Minibinder mutants against the IPT/TIG domain of contact site A protein

The target is the IPT/TIG domain of contact site A protein from Dictyostelium discoideum.

Target sequence: PTITSITPLAFDLTPTNVTVTGKYFGTTASVTMGSHIYTGLTVQDDGTNCHVIFTTRSVYESSNTITAKASTGVDMIYLDNQGNQQPITFTYN

Starting binder sequence: SVDIRLFKRALGDKRFRSYMIQLVNYLLARNAKRLRRLVEKIAKKFGVSEKDVAELAVDLYFEARAEGATDAKDMARAVRRLLLEKAQ

Folding the sequences together gives this model.
Amino acid sequence: PTITSITPLAFDLTPTNVTVTGKYFGTTASVTMGSHIYTGLTVQDDGTNCHVIFTTRSVYESSNTITAKASTGVDMIYLDNQGNQQPITFTYN
Amino acid sequence: SVDIRLFKRALGDKRFRSYMIQLVNYLLARNAKRLRRLVEKIAKKFGVSEKDVAELAVDLYFEARAEGATDAKDMARAVRRLLLEKAQ
Repeated sequence: PTITSITPLAFDLTPTNVTVTGKYFGTTASVTMGSHIYTGLTVQDDGTNCHVIFTTRSVYESSNTITAKASTGVDMIYLDNQGNQQPITFTYN
Repeated sequence: SVDIRLFKRALGDKRFRSYMIQLVNYLLARNAKRLRRLVEKIAKKFGVSEKDVAELAVDLYFEARAEGATDAKDMARAVRRLLLEKAQ
């Protein structure tokens, strides 16, 4: 399973809707963002792309990484525009 | 969710509860700058961490939303009641 984009990646303390877009998520997914884990996220699959949406909680003092798992529990790989695997990081302002 | 025991002493203080209501109103208004300034003030005044203050505010916001609060008056009423319940 792959992630092609996450929007947004810059946050403040206000709850913000985040969309994770990619392929092969399955029917449900989970996302770990800093110290918060968002489970049971329903995958919206239009045949071309998969999407999950979650609303952030506080991101103070957490790690600056985002990871995600597909329905199978397999870690998703984030690929940049060049097709290279990259870590997913976010900023907190 | 934040560990509410961290706020045991502060929850009994009416000023703390008033500040938290104002903080959640800034969340509702999406006023991130005033939100951050007030988080810093509460943390300093009551000897609690900024992270815990922010987590409590976000918890209260979502708890109030789950009960149907959608505007500032309903939000303030719900948050005040939730804070008084947590103080007991």

All structures and changes in binding described here are computational predictions, not experimental observations.

1. Arg30→Leu changes a binder loop residue that hydrogen bonds to target Thr14 and the backbone of Pro15. The mutation is expected to hurt badly, and the starting design remains the running best. The mutant cannot be placed reliably on the target, perhaps because leucine's side chain can form neither bond.

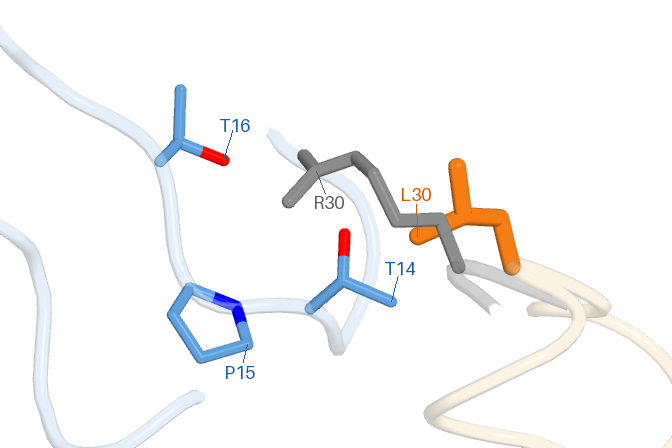
Arg30→Leu, with the old side chain in gray, the new one in orange, and target Thr14, Pro15 and Thr16 in blue. Only one of the repeated predictions is pictured each time, with dashes for its possible hydrogen bonds; the text goes by what most predictions agree on, which may be fewer bonds.

2. Ala32→Phe enlarges a residue in binder helix 3 that rests against target Asp12. This is expected to hurt greatly and is dropped. No dependable binding arrangement emerges; a bulky, nonpolar ring may not fit beside the aspartate.

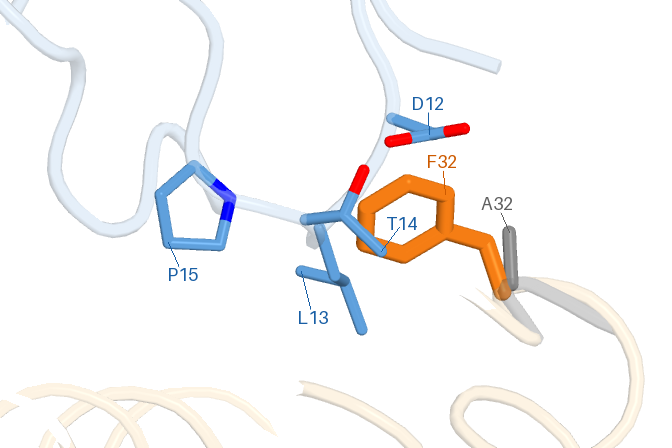
Ala32→Phe, overlaid on the earlier design's pose, with target Asp12, Leu13, Thr14 and Pro15.

3. Arg30→Tyr puts a polar aromatic in place of the loop arginine that bonds to target Thr14 and Pro15. It is expected to hurt severely and is not kept. The binder's placement is uncertain, but a hydroxyl on a rigid ring probably cannot imitate arginine's flexible reach and multiple hydrogen bond donors.

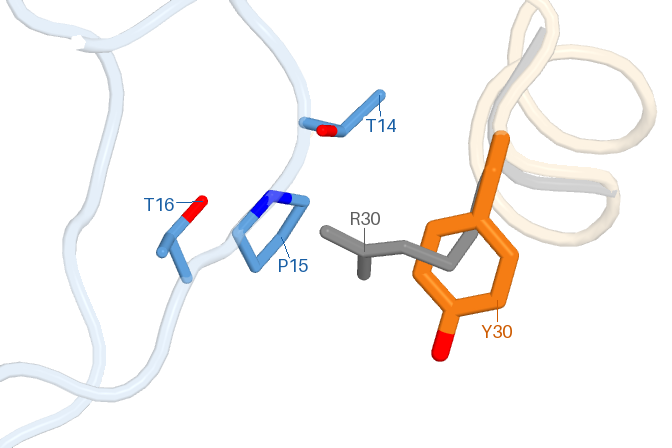
Arg30→Tyr, overlaid on the earlier design's pose, with target Thr14, Pro15 and Thr16.

4. Leu27→Ile alters a residue in binder helix 2 that lies against target Thr14. The mutation is expected to help, and this mutant becomes the running best. Ile27 contacts target Pro15 instead. The two side chains are the same size, so the gain likely comes from shape: isoleucine branches closer to the backbone.

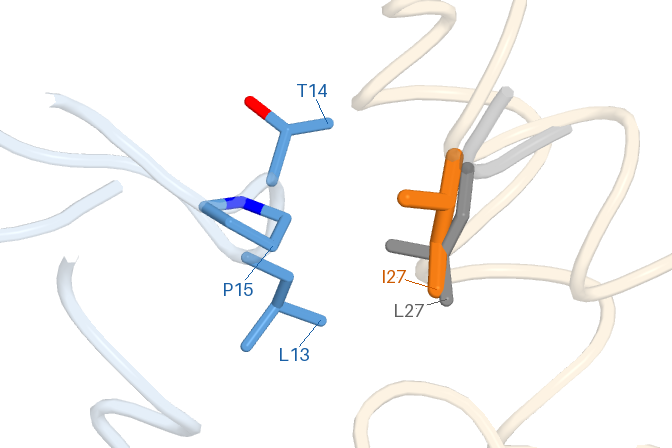
Leu27→Ile beside target Leu13, Thr14 and Pro15.

5. Arg36→Leu replaces a helix 3 residue that, in the running best, touches target Leu13 and hydrogen bonds to the backbone of Asn93. Expected to hurt heavily, it is discarded. The modelled complex is unreliable, though leucine's shorter reach and lack of side-chain donors are plausible causes.

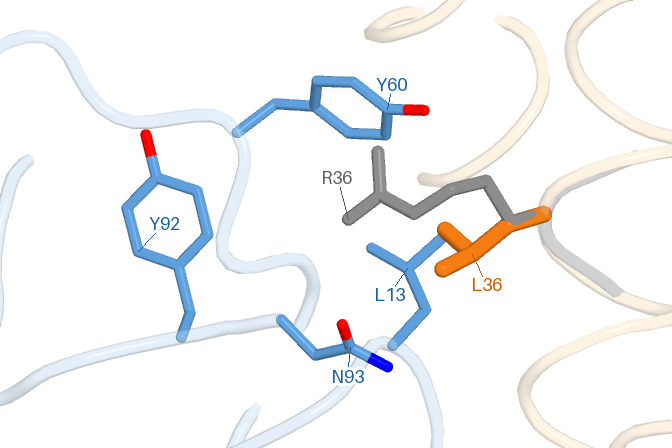
Arg36→Leu, overlaid on the earlier design's pose, with target Leu13, Tyr60, Tyr92 and Asn93.

6. Arg36→Gln substitutes a neutral amide for the same arginine next to target Leu13 and Asn93. This too is expected to hurt badly and is dropped. No clear binding mode results. Glutamine can donate hydrogen bonds, which suggests that arginine's length or charge also matters.

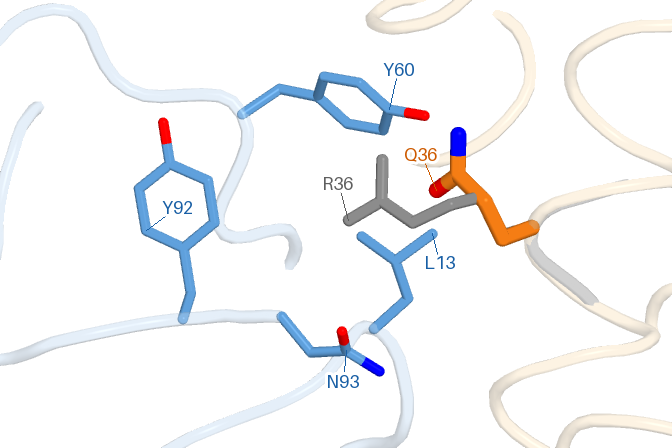
Arg36→Gln, overlaid on the earlier design's pose, with target Leu13, Tyr60, Tyr92 and Asn93.

7. Arg30→Gln makes that substitution in the binder loop, where arginine still bonds to target Thr14 and the Pro15 backbone. It is expected to hurt greatly, so Arg30 stays. Again the binder finds no convincing position. Leucine, tyrosine and glutamine all lack arginine's long, positively charged arm, which may be the common problem.

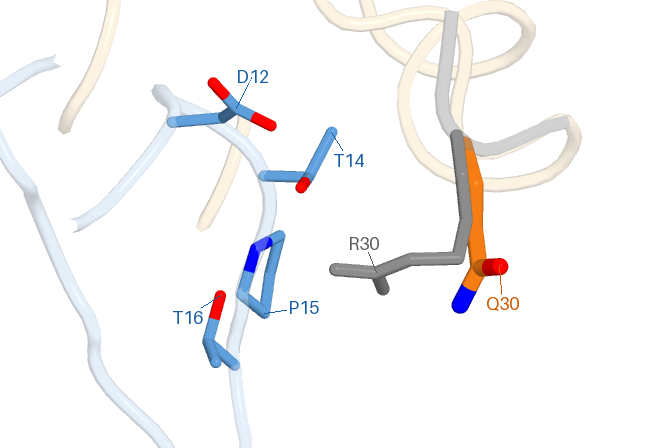
Arg30→Gln near target Asp12, Thr14, Pro15 and Thr16.

8. Tyr61→Trp exchanges aromatics in binder helix 4, where tyrosine leans on target Pro15. The exchange is expected to help and joins Ile27 in the running best. Trp61 meets the same proline. Proline rings stack well on aromatic faces, and tryptophan's broader face probably covers this one better.

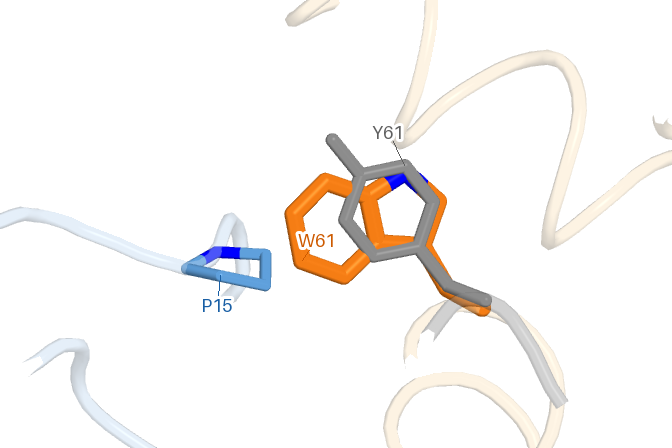
Tyr61→Trp beside target Pro15.

9. Ala32→Phe returns, now in a binder carrying Ile27 and Trp61, with the alanine still against target Asp12. Once more it is expected to hurt severely and is left out. The complex cannot be modelled with confidence, consistent with too little room here in either background.

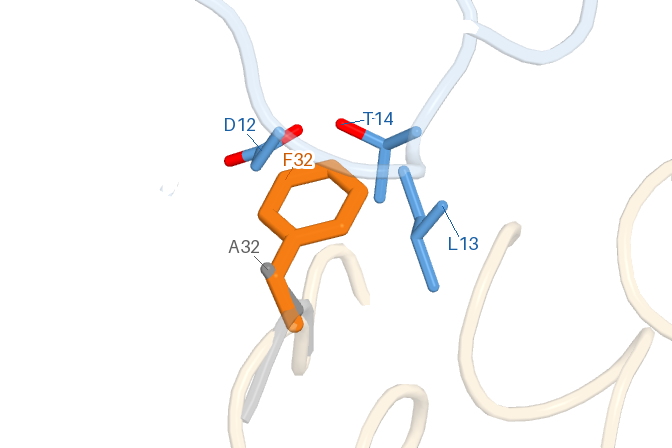
Ala32→Phe, overlaid on the earlier design's pose, with target Asp12, Leu13 and Thr14.

10. Phe62→Tyr adds a hydroxyl to the helix 4 ring nestled among target Pro15, Thr55 and Arg57. The addition is expected to hurt badly and is rejected. No trustworthy placement is found. The hydroxyl may clash, or become buried without a hydrogen bond partner.

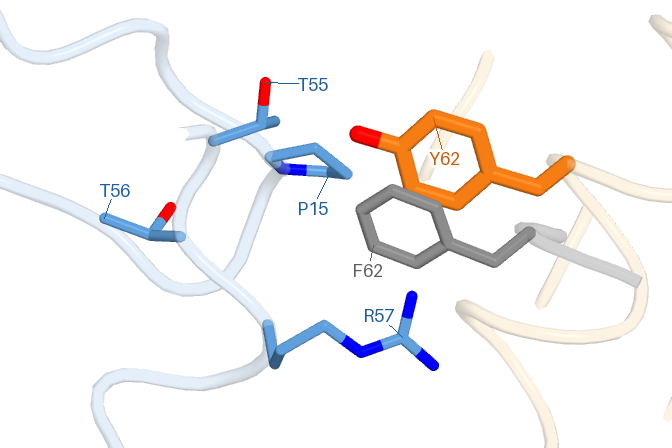
Phe62→Tyr among target Pro15, Thr55, Thr56 and Arg57.

11. Glu55→Tyr replaces a helix 4 residue that hydrogen bonds to target His36 and touches Ser58. It is expected to hurt heavily, leaving the running best unchanged. The tyrosine lies against target Ser58 and Val59, but the His36 bond disappears, as does one that binder Arg36 makes to target Tyr92 in the running best. The new packing apparently cannot repay those losses.

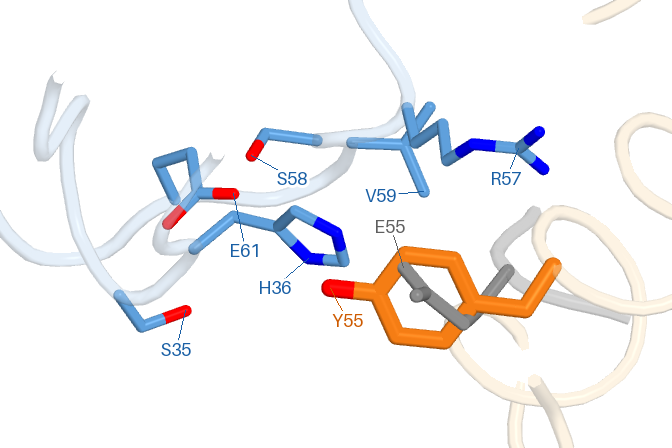
Glu55→Tyr with target Ser35, His36, Arg57, Ser58, Val59 and Glu61.

12. Asp59→Pro changes the helix 4 residue that forms a salt bridge with target Arg57. This is expected to hurt greatly and is set aside. The bound arrangement is uncertain. Proline removes the charge and tends to disrupt helices, and either effect could be responsible.

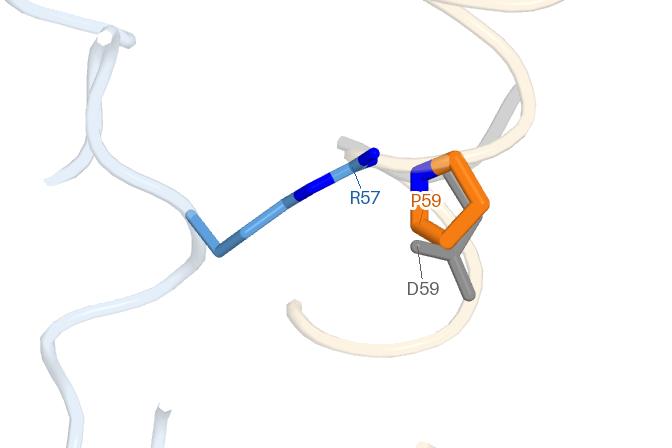
Asp59→Pro, overlaid on the earlier design's pose, with target Arg57.

13. Phe62→Ile puts a branched aliphatic side chain where the ring contacts target Pro15, Thr55 and Arg57. The mutation is expected to hurt, so Phe62 stays. Ile62 retains only the Arg57 contact, while binder Arg36 gains one with target Leu13. Isoleucine seems too short to span the patch that phenylalanine covers.

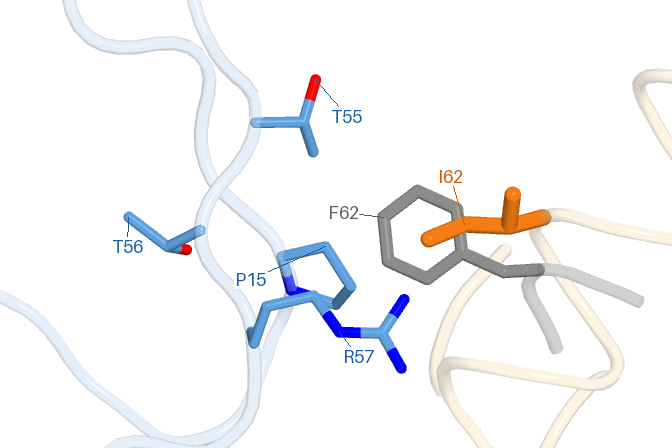
Phe62→Ile among target Pro15, Thr55, Thr56 and Arg57.

14. Ile27→Ala shortens the helix 2 side chain resting on target Pro15. It is expected to hurt and is not carried forward. Ala27 only grazes target Thr14 and Pro15, so reduced packing is a likely cause. Elsewhere, binder Arg30 settles against target Thr14, but binder Lys51 loses its packing with target Tyr60, and binder Glu50 approaches the like-charged target Glu61.

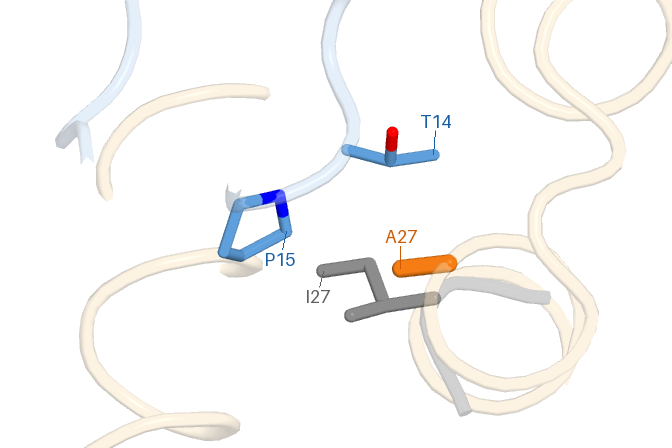
Ile27→Ala beside target Thr14 and Pro15.

15. Lys51→Gln neutralizes a helix 4 residue lying along target Tyr60 and Glu61. Expected to hurt severely, it is dropped. Gln51 keeps only the Tyr60 contact; binder Glu55 also leaves target Ser58, while binder Arg36 picks up target Leu13. Lysine's positive charge probably suits the neighborhood of the acidic Glu61.

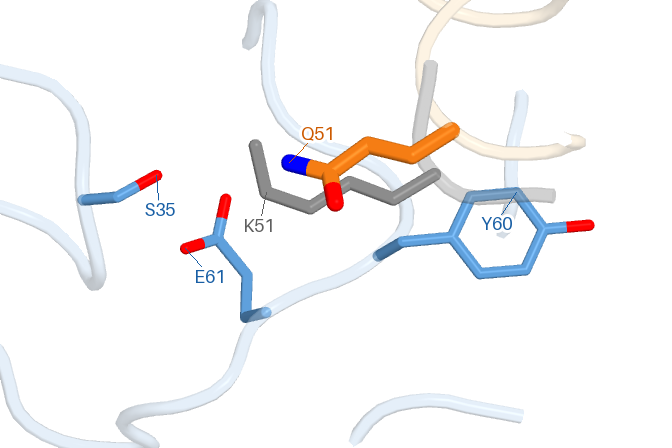
Lys51→Gln near target Ser35, Tyr60 and Glu61.

16. Glu55→Asn places a shorter, neutral side chain where glutamate bonds to target His36 and touches Ser58. This is expected to hurt badly, and Glu55 is retained. Asn55 hydrogen bonds to Ser58 instead. Both replacements at this position lose His36, suggesting that this particular partner matters.

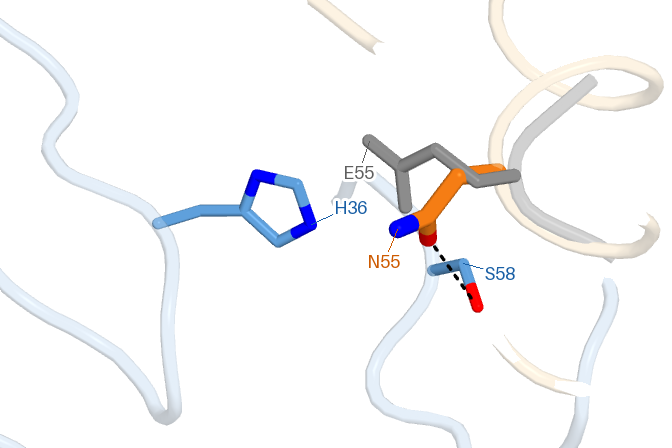
Glu55→Asn with target His36 and Ser58.

17. Leu35→Ala shortens the helix 3 side chain resting on target Leu13 and Thr14. The mutation is expected to help greatly and enters the running best. Ala35 only brushes Leu13, while binder Ile27 shifts from target Pro15 onto Leu13 and Thr14 and gains a backbone hydrogen bond to Thr14. Two hydrogen bonds go: binder Arg30 to target Thr14, and binder Arg36 to target Tyr92. Removing bulk may let the target loop sit more snugly against helix 2.

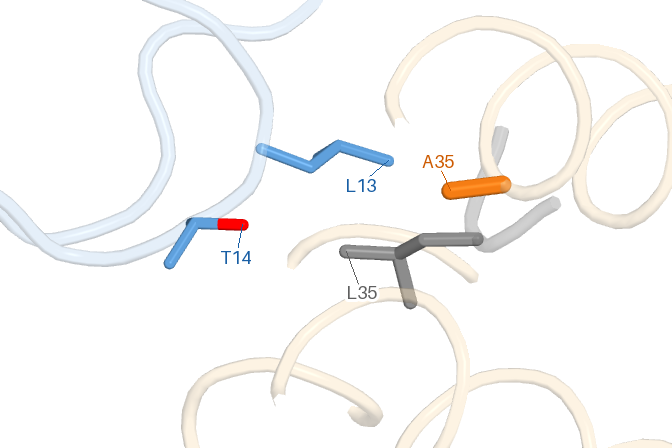
Leu35→Ala beside target Leu13 and Thr14.

18. Ile27→Tyr enlarges the residue that now touches target Leu13 and Thr14 and makes that backbone bond. It is expected to hurt heavily and is not kept. Tyr27 contacts Leu13, Thr14 and Pro15 but loses the bond. Binder Ala35, Lys51 and Val58 gain packing, yet binder Arg30 loses its salt bridge to target Asp12 and its Thr14 contact, and binder Val39 leaves target Tyr60. The large ring probably displaces the target loop from its partners.

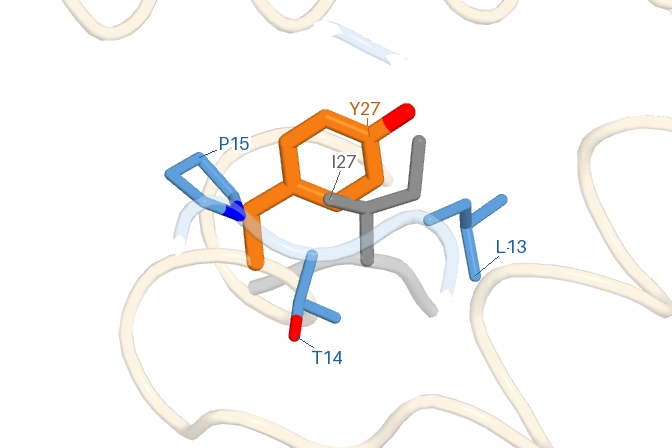
Ile27→Tyr beside target Leu13, Thr14 and Pro15.

The best design overall carries Leu27→Ile + Leu35→Ala + Tyr61→Trp. It is predicted to bind far better than the starting design, and its interface is modelled with confidence.

Final binder sequence: SVDIRLFKRALGDKRFRSYMIQLVNYILARNAKRARRLVEKIAKKFGVSEKDVAELAVDLWFEARAEGATDAKDMARAVRRLLLEKAQ

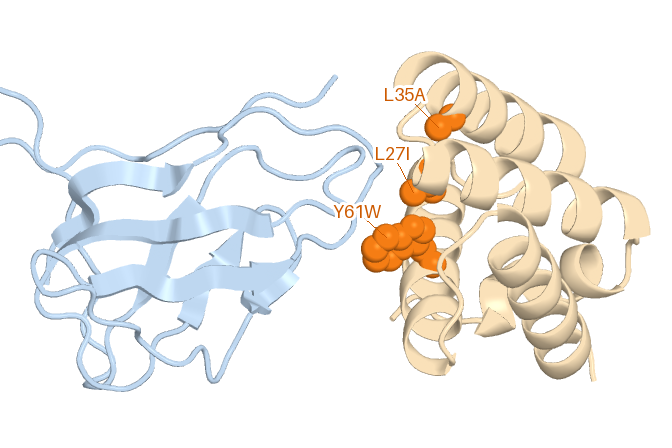
The final complex, with the target in pale blue, the binder in pale orange, and the side chains from Leu27→Ile + Leu35→Ala + Tyr61→Trp as orange spheres.

The predictions favor a close, uncrowded fit around the target loop from Asp12 to Thr16. On the binder, that means isoleucine at 27, small alanines at 32 and 35, and a broad tryptophan at 61 against target Pro15. They favor arginine at 30, which in the final model forms a salt bridge with target Asp12 and a hydrogen bond with Thr16. An unsubstituted phenylalanine ring at 62 spans from target Pro15 to Thr55, Thr56 and Arg57.

Elsewhere on helix 4, the predictions favor charged side chains with specific partners: binder Lys51 bonding to target Ser35 and the Tyr60 backbone, binder Glu55 to target His36, and binder Asp59 to target Arg57. Binder Val39, Glu50 and Ala54 surround target Tyr60, and binder Val58 covers target Arg57 and Ser58, though no mutant tests these four. Arginine is also preferred at binder position 36, but the final contacts do not explain why.

The changes to avoid, as modelled, are bulky rings at 27 or 32, alanine at 27, tyrosine or isoleucine at 62, proline at 59, and neutral replacements like those tried at 30, 36, 51 and 55.